# Fitting a nanobody to the C-type lectin BML-1

How can a binder grip a surface where acidic side chains lie beside hydrophobic ones? Covering nonpolar atoms releases water, but burying a carboxylate is costly unless it finds a polar partner. This partly helical site on BML-1, a C-type lectin from Bungarus multicinctus, poses that problem.

Target sequence: YTCPIDWLPKNGLCYKVFSKHKTWFDAEKYCRKFKPGCHLASLHSNADAVEFSEYISDYLTGRGHVWIGLRDTKKKYIWEWTDRSRTDFLPWRKNQPDHFNNNEFCVEIVNFTGYLQWNDDNCAALRPFLCQCKY

Starting nanobody: EVQLVESGGGLVKPGGSLRLSCAASGFTVSTATMAWFRQAPGKEREFVSAITRKGRTFYVDSVKGRFTISRDNAKNSLYLQMNSLRAEDTAVYYCAAYVPNPRGGDYIQYWGQGTLVTVSS

Modelled complex:
């Protein structure tokens, strides 16, 4: 398979980080507009964490937390990917997830952890984001 | 076989300095993302600093400007230079590495046994 120019090929998919700042919902909508099968990215292994960490670090120069496709839709600590893949890898940052102020239900990759660990955050926060697509 | 062995911890007064070392074997440090974590008594382990395979560095805000991560490929070692130490820096410090699985397709996370840093008057 072949990815568009400037998209990262991995896992049989294509990934791109966008430096534009969007809410989690607007970021997911943005990813979906490219074609059927596009979403905010799902991550499932240490390989995803490390390789996306390096990719994001190079593109964003370490600035900004990054939205990924994980959310607690029902506010019950049941984390689901928008692409409906299994939730099998959860490298939470210390003391996370915590639903801080009962309004943190979307998941970001945390910049000051070298993009290696995750936090739940207010879905309305404006962040860069990582898309994935099937091509 | 991958091993990480930390050294350089000890007792130091506030404002002092220590240099932690992490000797790696079983992989080449330049091929791995490496990190320092710490765990204070009664607390969860927390991220301190990381260095990517390309050499980009990251620091938690509480240590930025005081701590410096580096590696020496010739000695196959990771370092953490800790300056202007404070009582809240007291913890066991762990070296971590994300090493490519030789069977492909994944990375394995390895931890050292830790080295104790105590900052007190």
């Amino acid at each position: 398979y072949t990815c568009p120019i400037d998209w990262l090929p991995k896992n049989g998919l294509c990934y791109k980080v966008f430096s534009k700042h969007k809410t989690w919902f607007d970021a997911e909508k943005y990813c979906r507009k490219f074609k059927p099968g596009c979403h905010l990215a799902s991550l499932h292994s240490n390989a995803d964490a490390v390789e996306f960490s390096e990719y994001i670090s190079d593109y964003l120069t370490g600035r900004g937390h990054v939205w990924i496709g994980l959310r607690d839709t029902k506010k019950k600590y049941i984390w689901e990917w928008t692409d409906r893949s299994r939730t099998d890898f959860l490298p939470w940052r210390k003391n996370q997830p915590d639903h801080f102020n009962n309004n943190e239900f979307c998941v970001e990759i945390v910049n000051f952890t070298g993009y290696l660990q995750w936090n739940d955050d207010n879905c309305a926060a404006l962040r860069p984001f990582l898309c994935q697509c099937k091509y | 076989e991958v091993q990480l062995v930390e050294s350089g911890g000890g007792l130091v007064k506030p404002g002092g300095s220590l240099r932690l070392s992490c000797a790696a074997s079983g992989f080449t440090v330049s091929t791995a993302t490496m990190a320092w974590f710490r765990q204070a008594p009664g607390k969860e382990r927390e991220f301190v600093s990381a260095i990517t395979r390309k050499g980009r560095t990251f620091y938690v805000d509480s240590v930025k400007g005081r701590f410096t991560i580096s590696r020496d490929n010739a000695k196959n070692s990771l370092y953490l230079q800790m300056n202007s130490l404070r009582a809240e820096d007291t913890a066991v410090y762990y070296c971590a590495a994300y090493v490519p699985n030789p069977r492909g397709g994944d990375y394995i996370q390895y931890w050292g046994q830790g080295t104790l840093v105590t900052v007190s008057s």

All structures and binding effects described here come from structure prediction, not from experiments. Residues are numbered sequentially along each chain, without an antibody numbering scheme. Every swap is in the nanobody, and each mutant is built on and compared with the incumbent, the best design so far.

## 1. F58->N + G105->E

F58 in CDR2 rests on target S57, G114 and Y115, while G105 in CDR3 grazes target A47. What happens when both become polar?

The pair is predicted to be severely damaging, and no reliable binding pose emerges. Lost aromatic packing or added negative charge could be responsible.

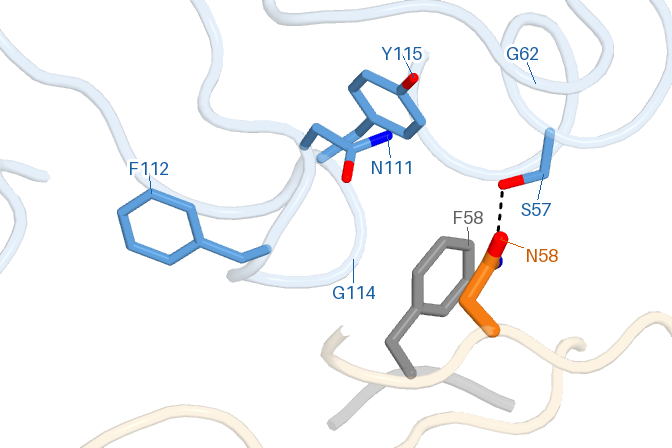
F58->N near target S57, G114 and Y115, with the old side chain gray, the new one orange and target residues blue. Each close-up shows one of several predicted models, with close polar atoms joined by dashes; a bond that most other predictions lack is treated as absent in the text.

## 2. Y59->A

Y59 in CDR2 only brushes target F112. Does removing its ring matter?

The swap is predicted to be tolerated, with essentially no change. Alanine makes the same glancing contact, suggesting that the ring adds little. The starting design remains the incumbent.

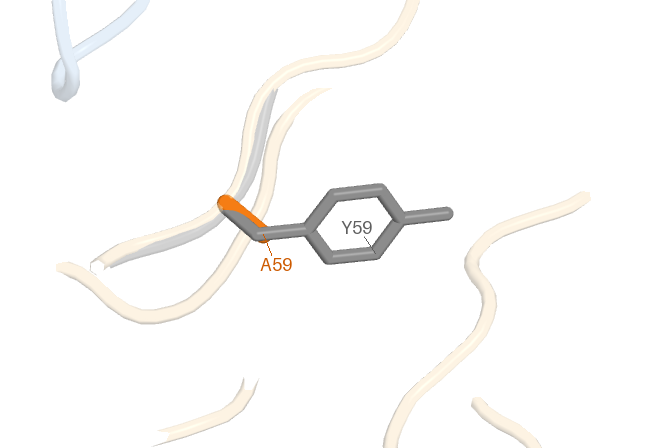
Y59->A, with no target residue close enough to be drawn.

## 3. T52->H + Y98->T

T52 in CDR2 lies against target E54, and Y98 in CDR3 covers target N46, V50 and L116. What comes of enlarging one and shrinking the other?

This mutant underperforms badly in silico and cannot be placed with confidence. Histidine may crowd the helix, or threonine may leave a gap.

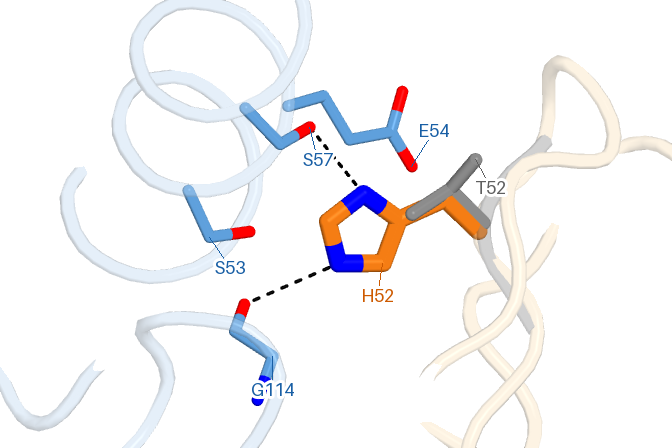
T52->H beside target S53, E54 and S57.

## 4. Y98->T

With T52 left intact, what does replacing the ring over target N46, V50 and L116 do?

Alone, the swap is computed to be strongly unfavorable, again without a dependable pose. Threonine is probably too short to span this largely hydrophobic patch. That suffices to explain the previous result and leaves histidine's effect unknown.

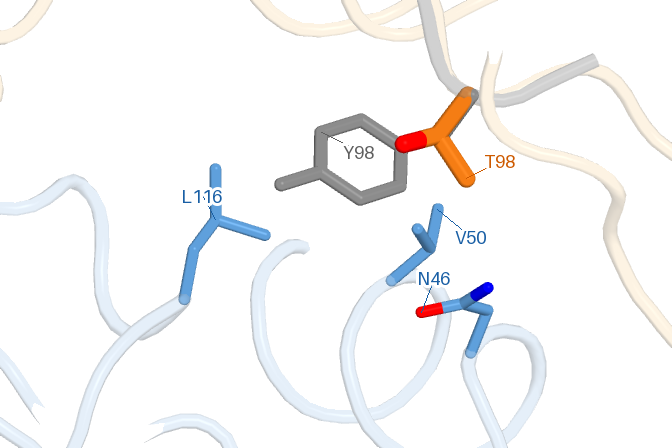
Y98->T laid onto the incumbent's pose, with target N46, V50 and L116.

## 5. D106->L + Y107->G

In CDR3, D106 skims target S45, N46 and A47. Y107 lies across target N46, A47, V50 and E51, hydrogen bonding to E51 and, through its own backbone, to N46. How do leucine and glycine compare?

Together they are predicted to be highly damaging, leaving the pose uncertain. Glycine removes a broad contact surface and may loosen the loop, although leucine could contribute.

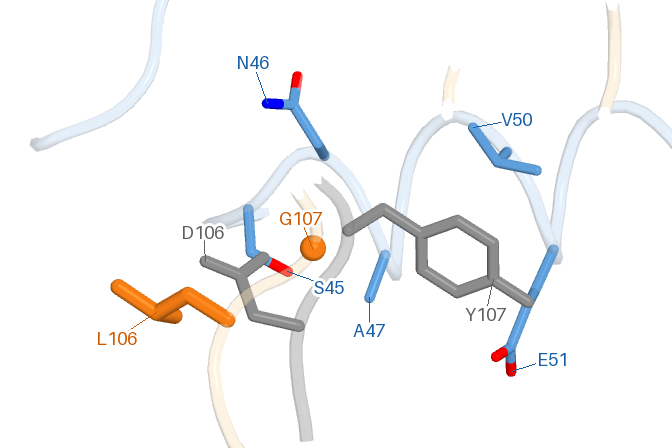
D106->L + Y107->G laid onto the incumbent's pose, near target N46, A47, V50 and E51.

## 6. R56->Y

R56 in CDR2 leans on target S57 and hydrogen bonds to its backbone. What does a neutral aromatic residue do here?

It outperforms arginine in silico by a wide margin, and this mutant becomes the incumbent. Y56 lies against target S57 and D58 and hydrogen bonds to D58, while binder T52 and the K54 backbone gain hydrogen bonds to target E54. A ring of this size with a polar tip seems to suit the helix surface, even though binder F58 and Y107 lose some packing.

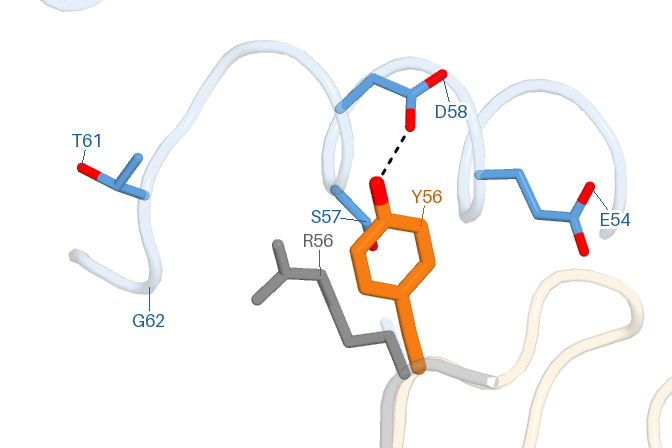
R56->Y beside target E54, S57 and D58.

## 7. F58->L + D106->Y

F58 now sits against target G114 and Y115, and D106 hydrogen bonds to the backbone of target N46 and A47. What follows from removing one ring and adding another?

The combination is computed to be very unfavorable. The nanobody adopts a different pose, with L58 against target N46 and L116, and Y106 against target L8. The shift suggests that one or both original residues help set its orientation.

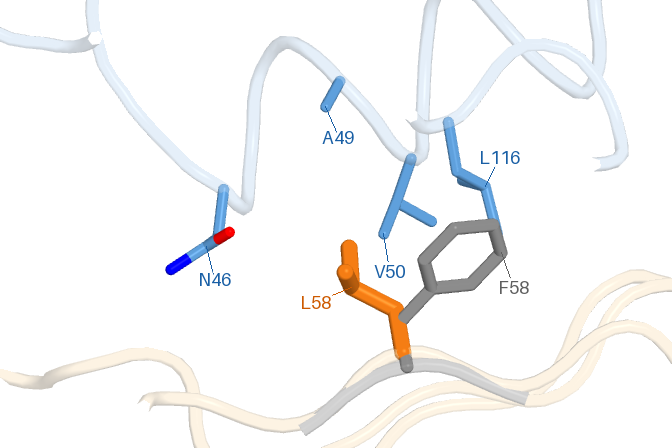
F58->L near target N46, V50 and L116, with the old binder laid onto the new pose.

## 8. F58->L + Y107->M

F58 meets target G114 and Y115, while Y107 covers target N46, A47 and V50. How do nonaromatic hydrophobic residues fare in their place?

They underperform heavily in silico, and no convincing complex forms. Hydrophobicity may be insufficient without flat rings, but neither swap can be blamed individually.

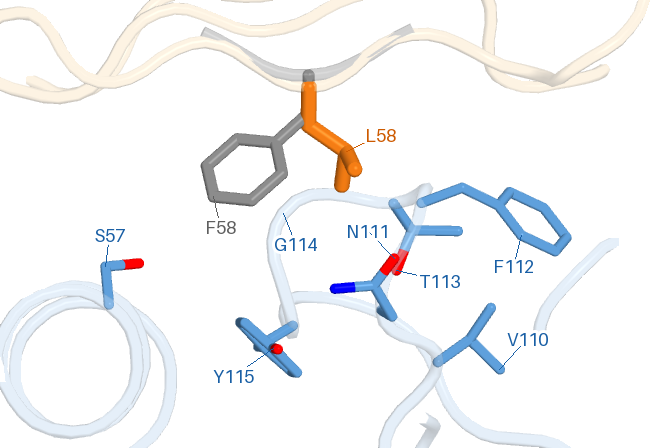
F58->L laid onto the incumbent's pose, near target S57, G114 and Y115.

## 9. T33->F + R53->K

T33 in CDR1 just reaches target V50 and L116. R53 in CDR2 contacts target V50 and E54, its backbone hydrogen bonding to E54. What do an added ring and a different cation bring?

The pair is predicted to be advantageous, and both swaps are carried forward. F33 settles against target V50, G114 and L116, while K53 keeps the E54 contacts. Fuller coverage of the hydrophobic patch is a plausible reason, though the two effects are not separated.

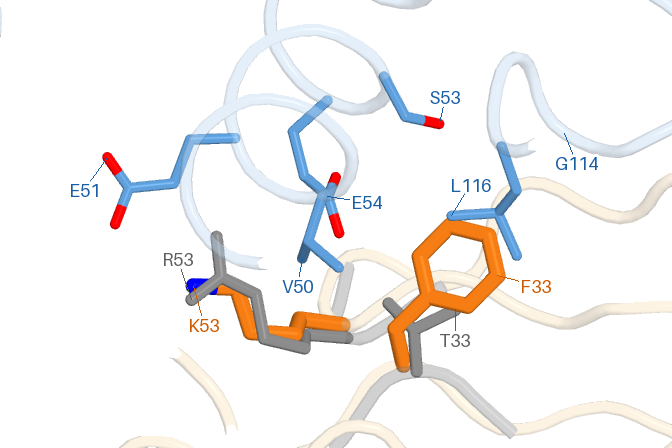
T33->F + R53->K with target V50, E54, G114 and L116.

## 10. F33->P + K53->R

F33 covers target V50, G114 and L116, and K53 holds target E54. What if proline enters as arginine returns?

The result is computed to be markedly unfavorable. P33 retains only V50, and framework E44 and E46 lose their links to target N95 and K94. R53 forms salt bridges with target E51 and E54, but these apparently cannot offset the losses.

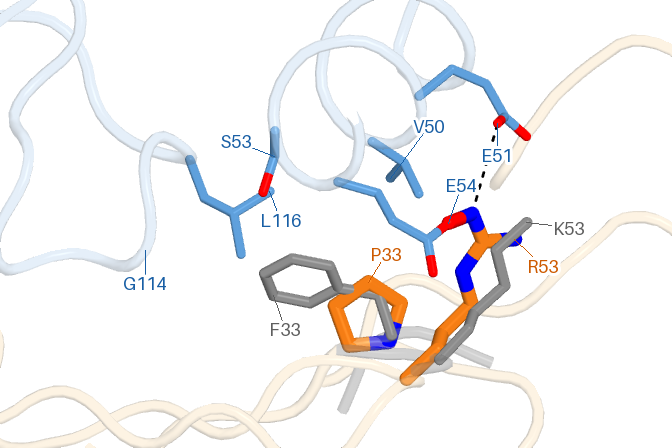
F33->P + K53->R with target V50, E51, E54 and L116.

## 11. Y56->R

Y56 rests on target S57 and D58, hydrogen bonding to the latter. How does arginine compare in the current incumbent?

It underperforms in silico. R56 forms a salt bridge with D58, yet binder T52 and K54 lose contacts with target E54. Tyrosine may position the surrounding loop better, outweighing a charge pair.

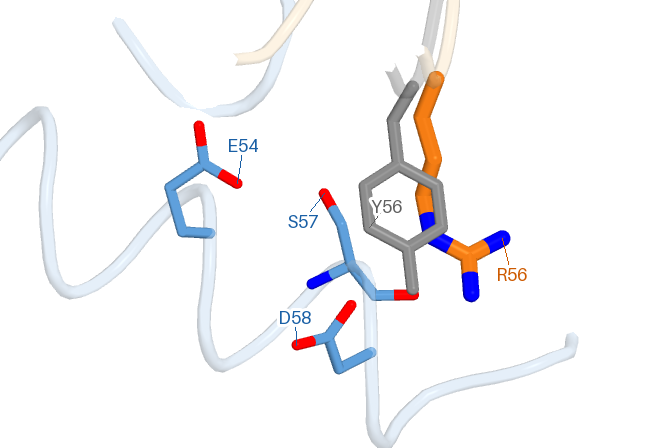
Y56->R beside target E54, S57 and D58.

## 12. K54->R + G104->I

K54 in CDR2 contacts target E54 and forms a salt bridge with target D58, whereas G104 in CDR3 has no consistent partner. What happens when both grow?

This mutant is computed to be favorable and takes over as the incumbent. R54 forms salt bridges with both acids and hydrogen bonds to the E54 backbone, while binder K53 gains a salt bridge with target E51. Arginine's broad guanidinium group probably helps by engaging several acceptors. I104 finds no lasting contact, but an indirect contribution remains possible.

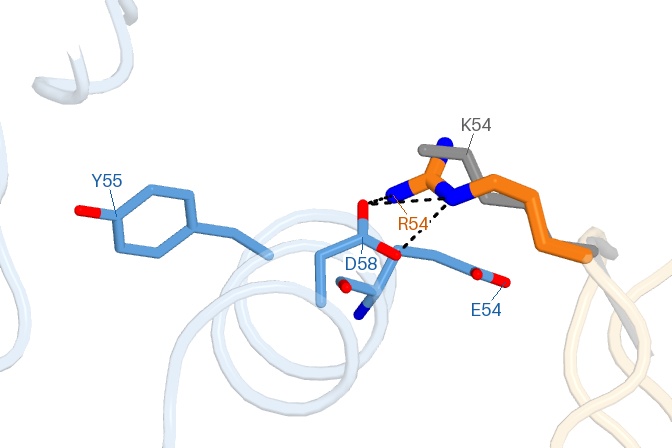
K54->R with target E54, Y55 and D58.

## 13. K53->D + Y107->W

K53 pairs with target E51 and touches target E54. Y107 covers target N46, A47 and V50 and hydrogen bonds to E51. What do a charge reversal and a larger ring do?

They are predicted to be severely damaging, with no trustworthy pose. Repulsion between aspartate and the target's glutamates is a likely cause, though tryptophan's bulk may add to it.

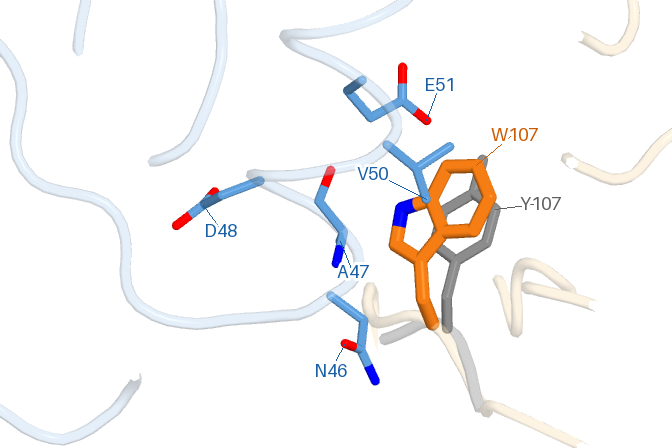
Y107->W laid onto the incumbent's pose, near target N46, A47, V50 and E51.

## 14. Y98->A + D106->K

Y98 spans target N46, V50 and L116, while D106 bonds to the backbone of target N46 and A47. How do alanine and lysine fare?

The mutant greatly underperforms in silico, and its placement is unresolved. Losing the ring could suffice, as with Y98->T. Lysine's side chain also cannot accept hydrogen bonds as aspartate's does.

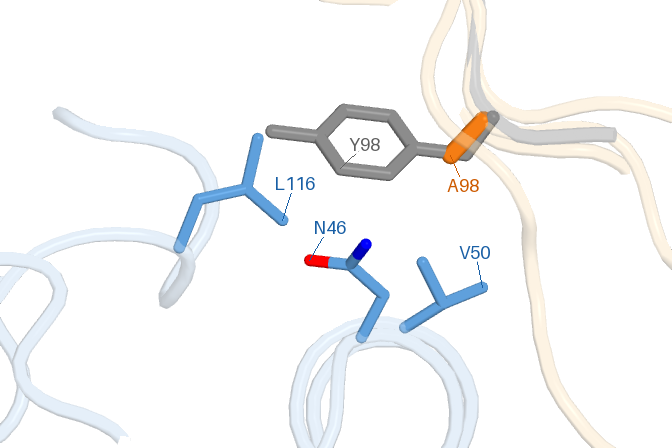
Y98->A laid onto the incumbent's pose, with target N46, V50 and L116.

## 15. Y56->W

Y56 contacts target S57 and D58. What does a larger aromatic hydrogen bond donor offer?

Tryptophan is computed to be unfavorable. It keeps those contacts and reaches target T61 and G62, but binder K53 and Y107 lose their polar links to target E51, and binder F58 changes partners. The extra bulk may nudge the wider interface out of register.

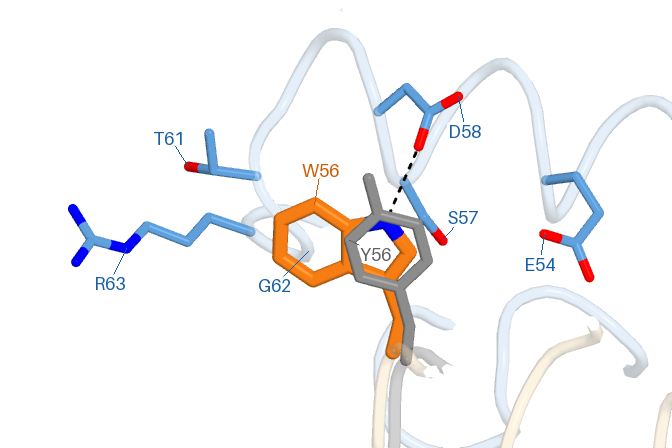
Y56->W with target S57, D58, T61 and G62.

## 16. T57->Y + Y98->A

T57 in CDR2 lightly touches target R63, and Y98 covers target N46, V50 and L116. What if one loop gains a tyrosine as the other loses one?

The exchange is predicted to be highly damaging and yields no credible pose. Uncovering the hydrophobic patch is again the likely problem, while the effect of Y57 alone is unknown.

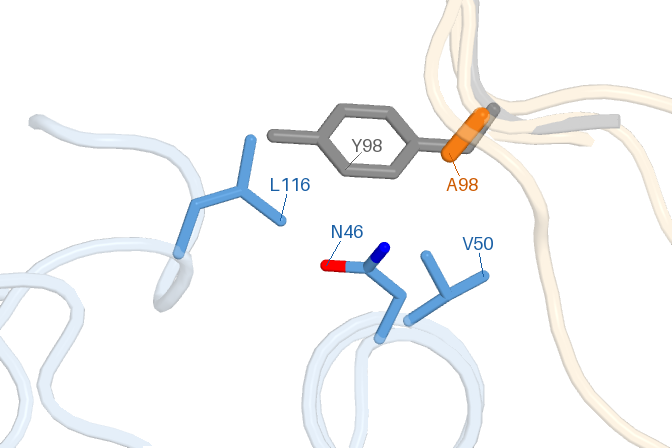
Y98->A superimposed on the incumbent's pose beside target N46, V50 and L116.

## 17. Y56->R + D106->R

Y56 lies on target S57 and D58, and D106 holds the backbone of target N46 and A47. How does this acidic site respond to more positive charge?

The pair is computed to be strongly unfavorable, with no well-defined arrangement. Y56->R alone costs less in an earlier incumbent, so losing aspartate's hydrogen bonds probably deepens the penalty.

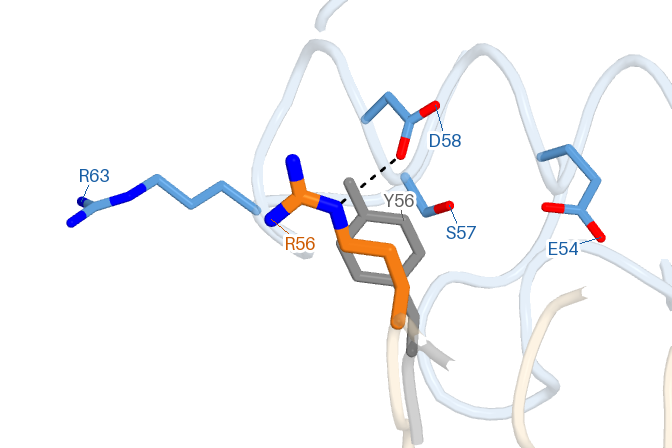
Y56->R near target E54, S57, D58 and R63.

## 18. K53->Y + Y107->W

K53 engages target E51 and E54, while Y107 meets target N46, A47, V50 and E51. What happens when tryptophan comes with a neutral residue at position 53?

The mutant underperforms in silico. W107 preserves tyrosine's contacts, and Y53 lies against target V50 and E54 but cannot form the E51 salt bridge, which may explain the decline. The milder outcome suggests that aspartate causes much of the trouble in mutant 13.

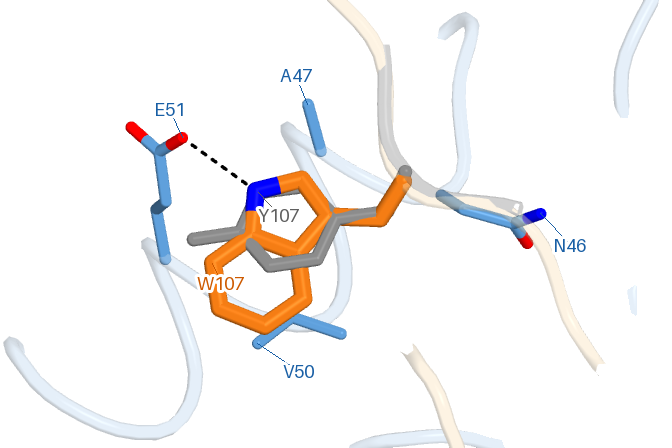
Y107->W with target N46, A47, V50 and E51.

## What this target wants

The best design overall is mutant 12, which carries T33->F + R53->K + K54->R + R56->Y + G104->I and far outperforms the start in silico.

Final sequence: EVQLVESGGGLVKPGGSLRLSCAASGFTVSTAFMAWFRQAPGKEREFVSAITKRGYTFYVDSVKGRFTISRDNAKNSLYLQMNSLRAEDTAVYYCAAYVPNPRIGDYIQYWGQGTLVTVSS

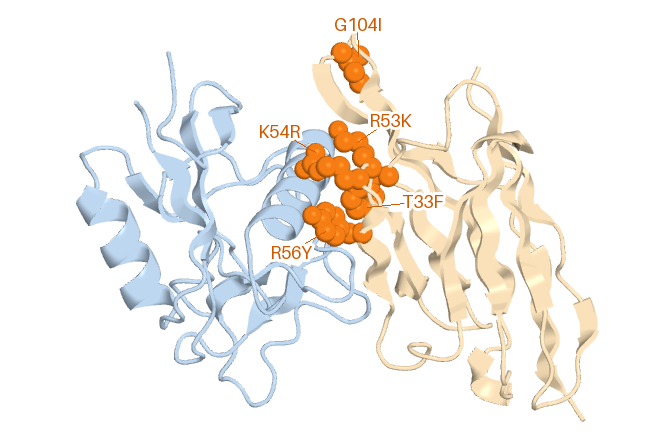
The final complex, with the target pale blue, the binder pale orange and side chains that differ from the start as orange spheres.

The predictions favor aromatic coverage of target V50 and L116 by binder F33 and Y98, with the clearest evidence for Y98. Along the acidic helix, they favor binder K53 and R54 facing target E51, E54 and D58, and tyrosine over arginine or tryptophan at position 56.

On evidence from paired swaps only, they also favor keeping the binder's F58 and Y107 rings, and D106 as an acceptor for the target backbone. Framework E44, E46, F47 and V60 contact the target around K94 and F112, but are never varied. Binder Y59 appears dispensable.

The changes to avoid, by these predictions, are shrinking Y98 and, less certainly, placing proline at 33, an acid at 53 or a cation at 106. Added charge or bulk appears useful only where it preserves the surrounding fit.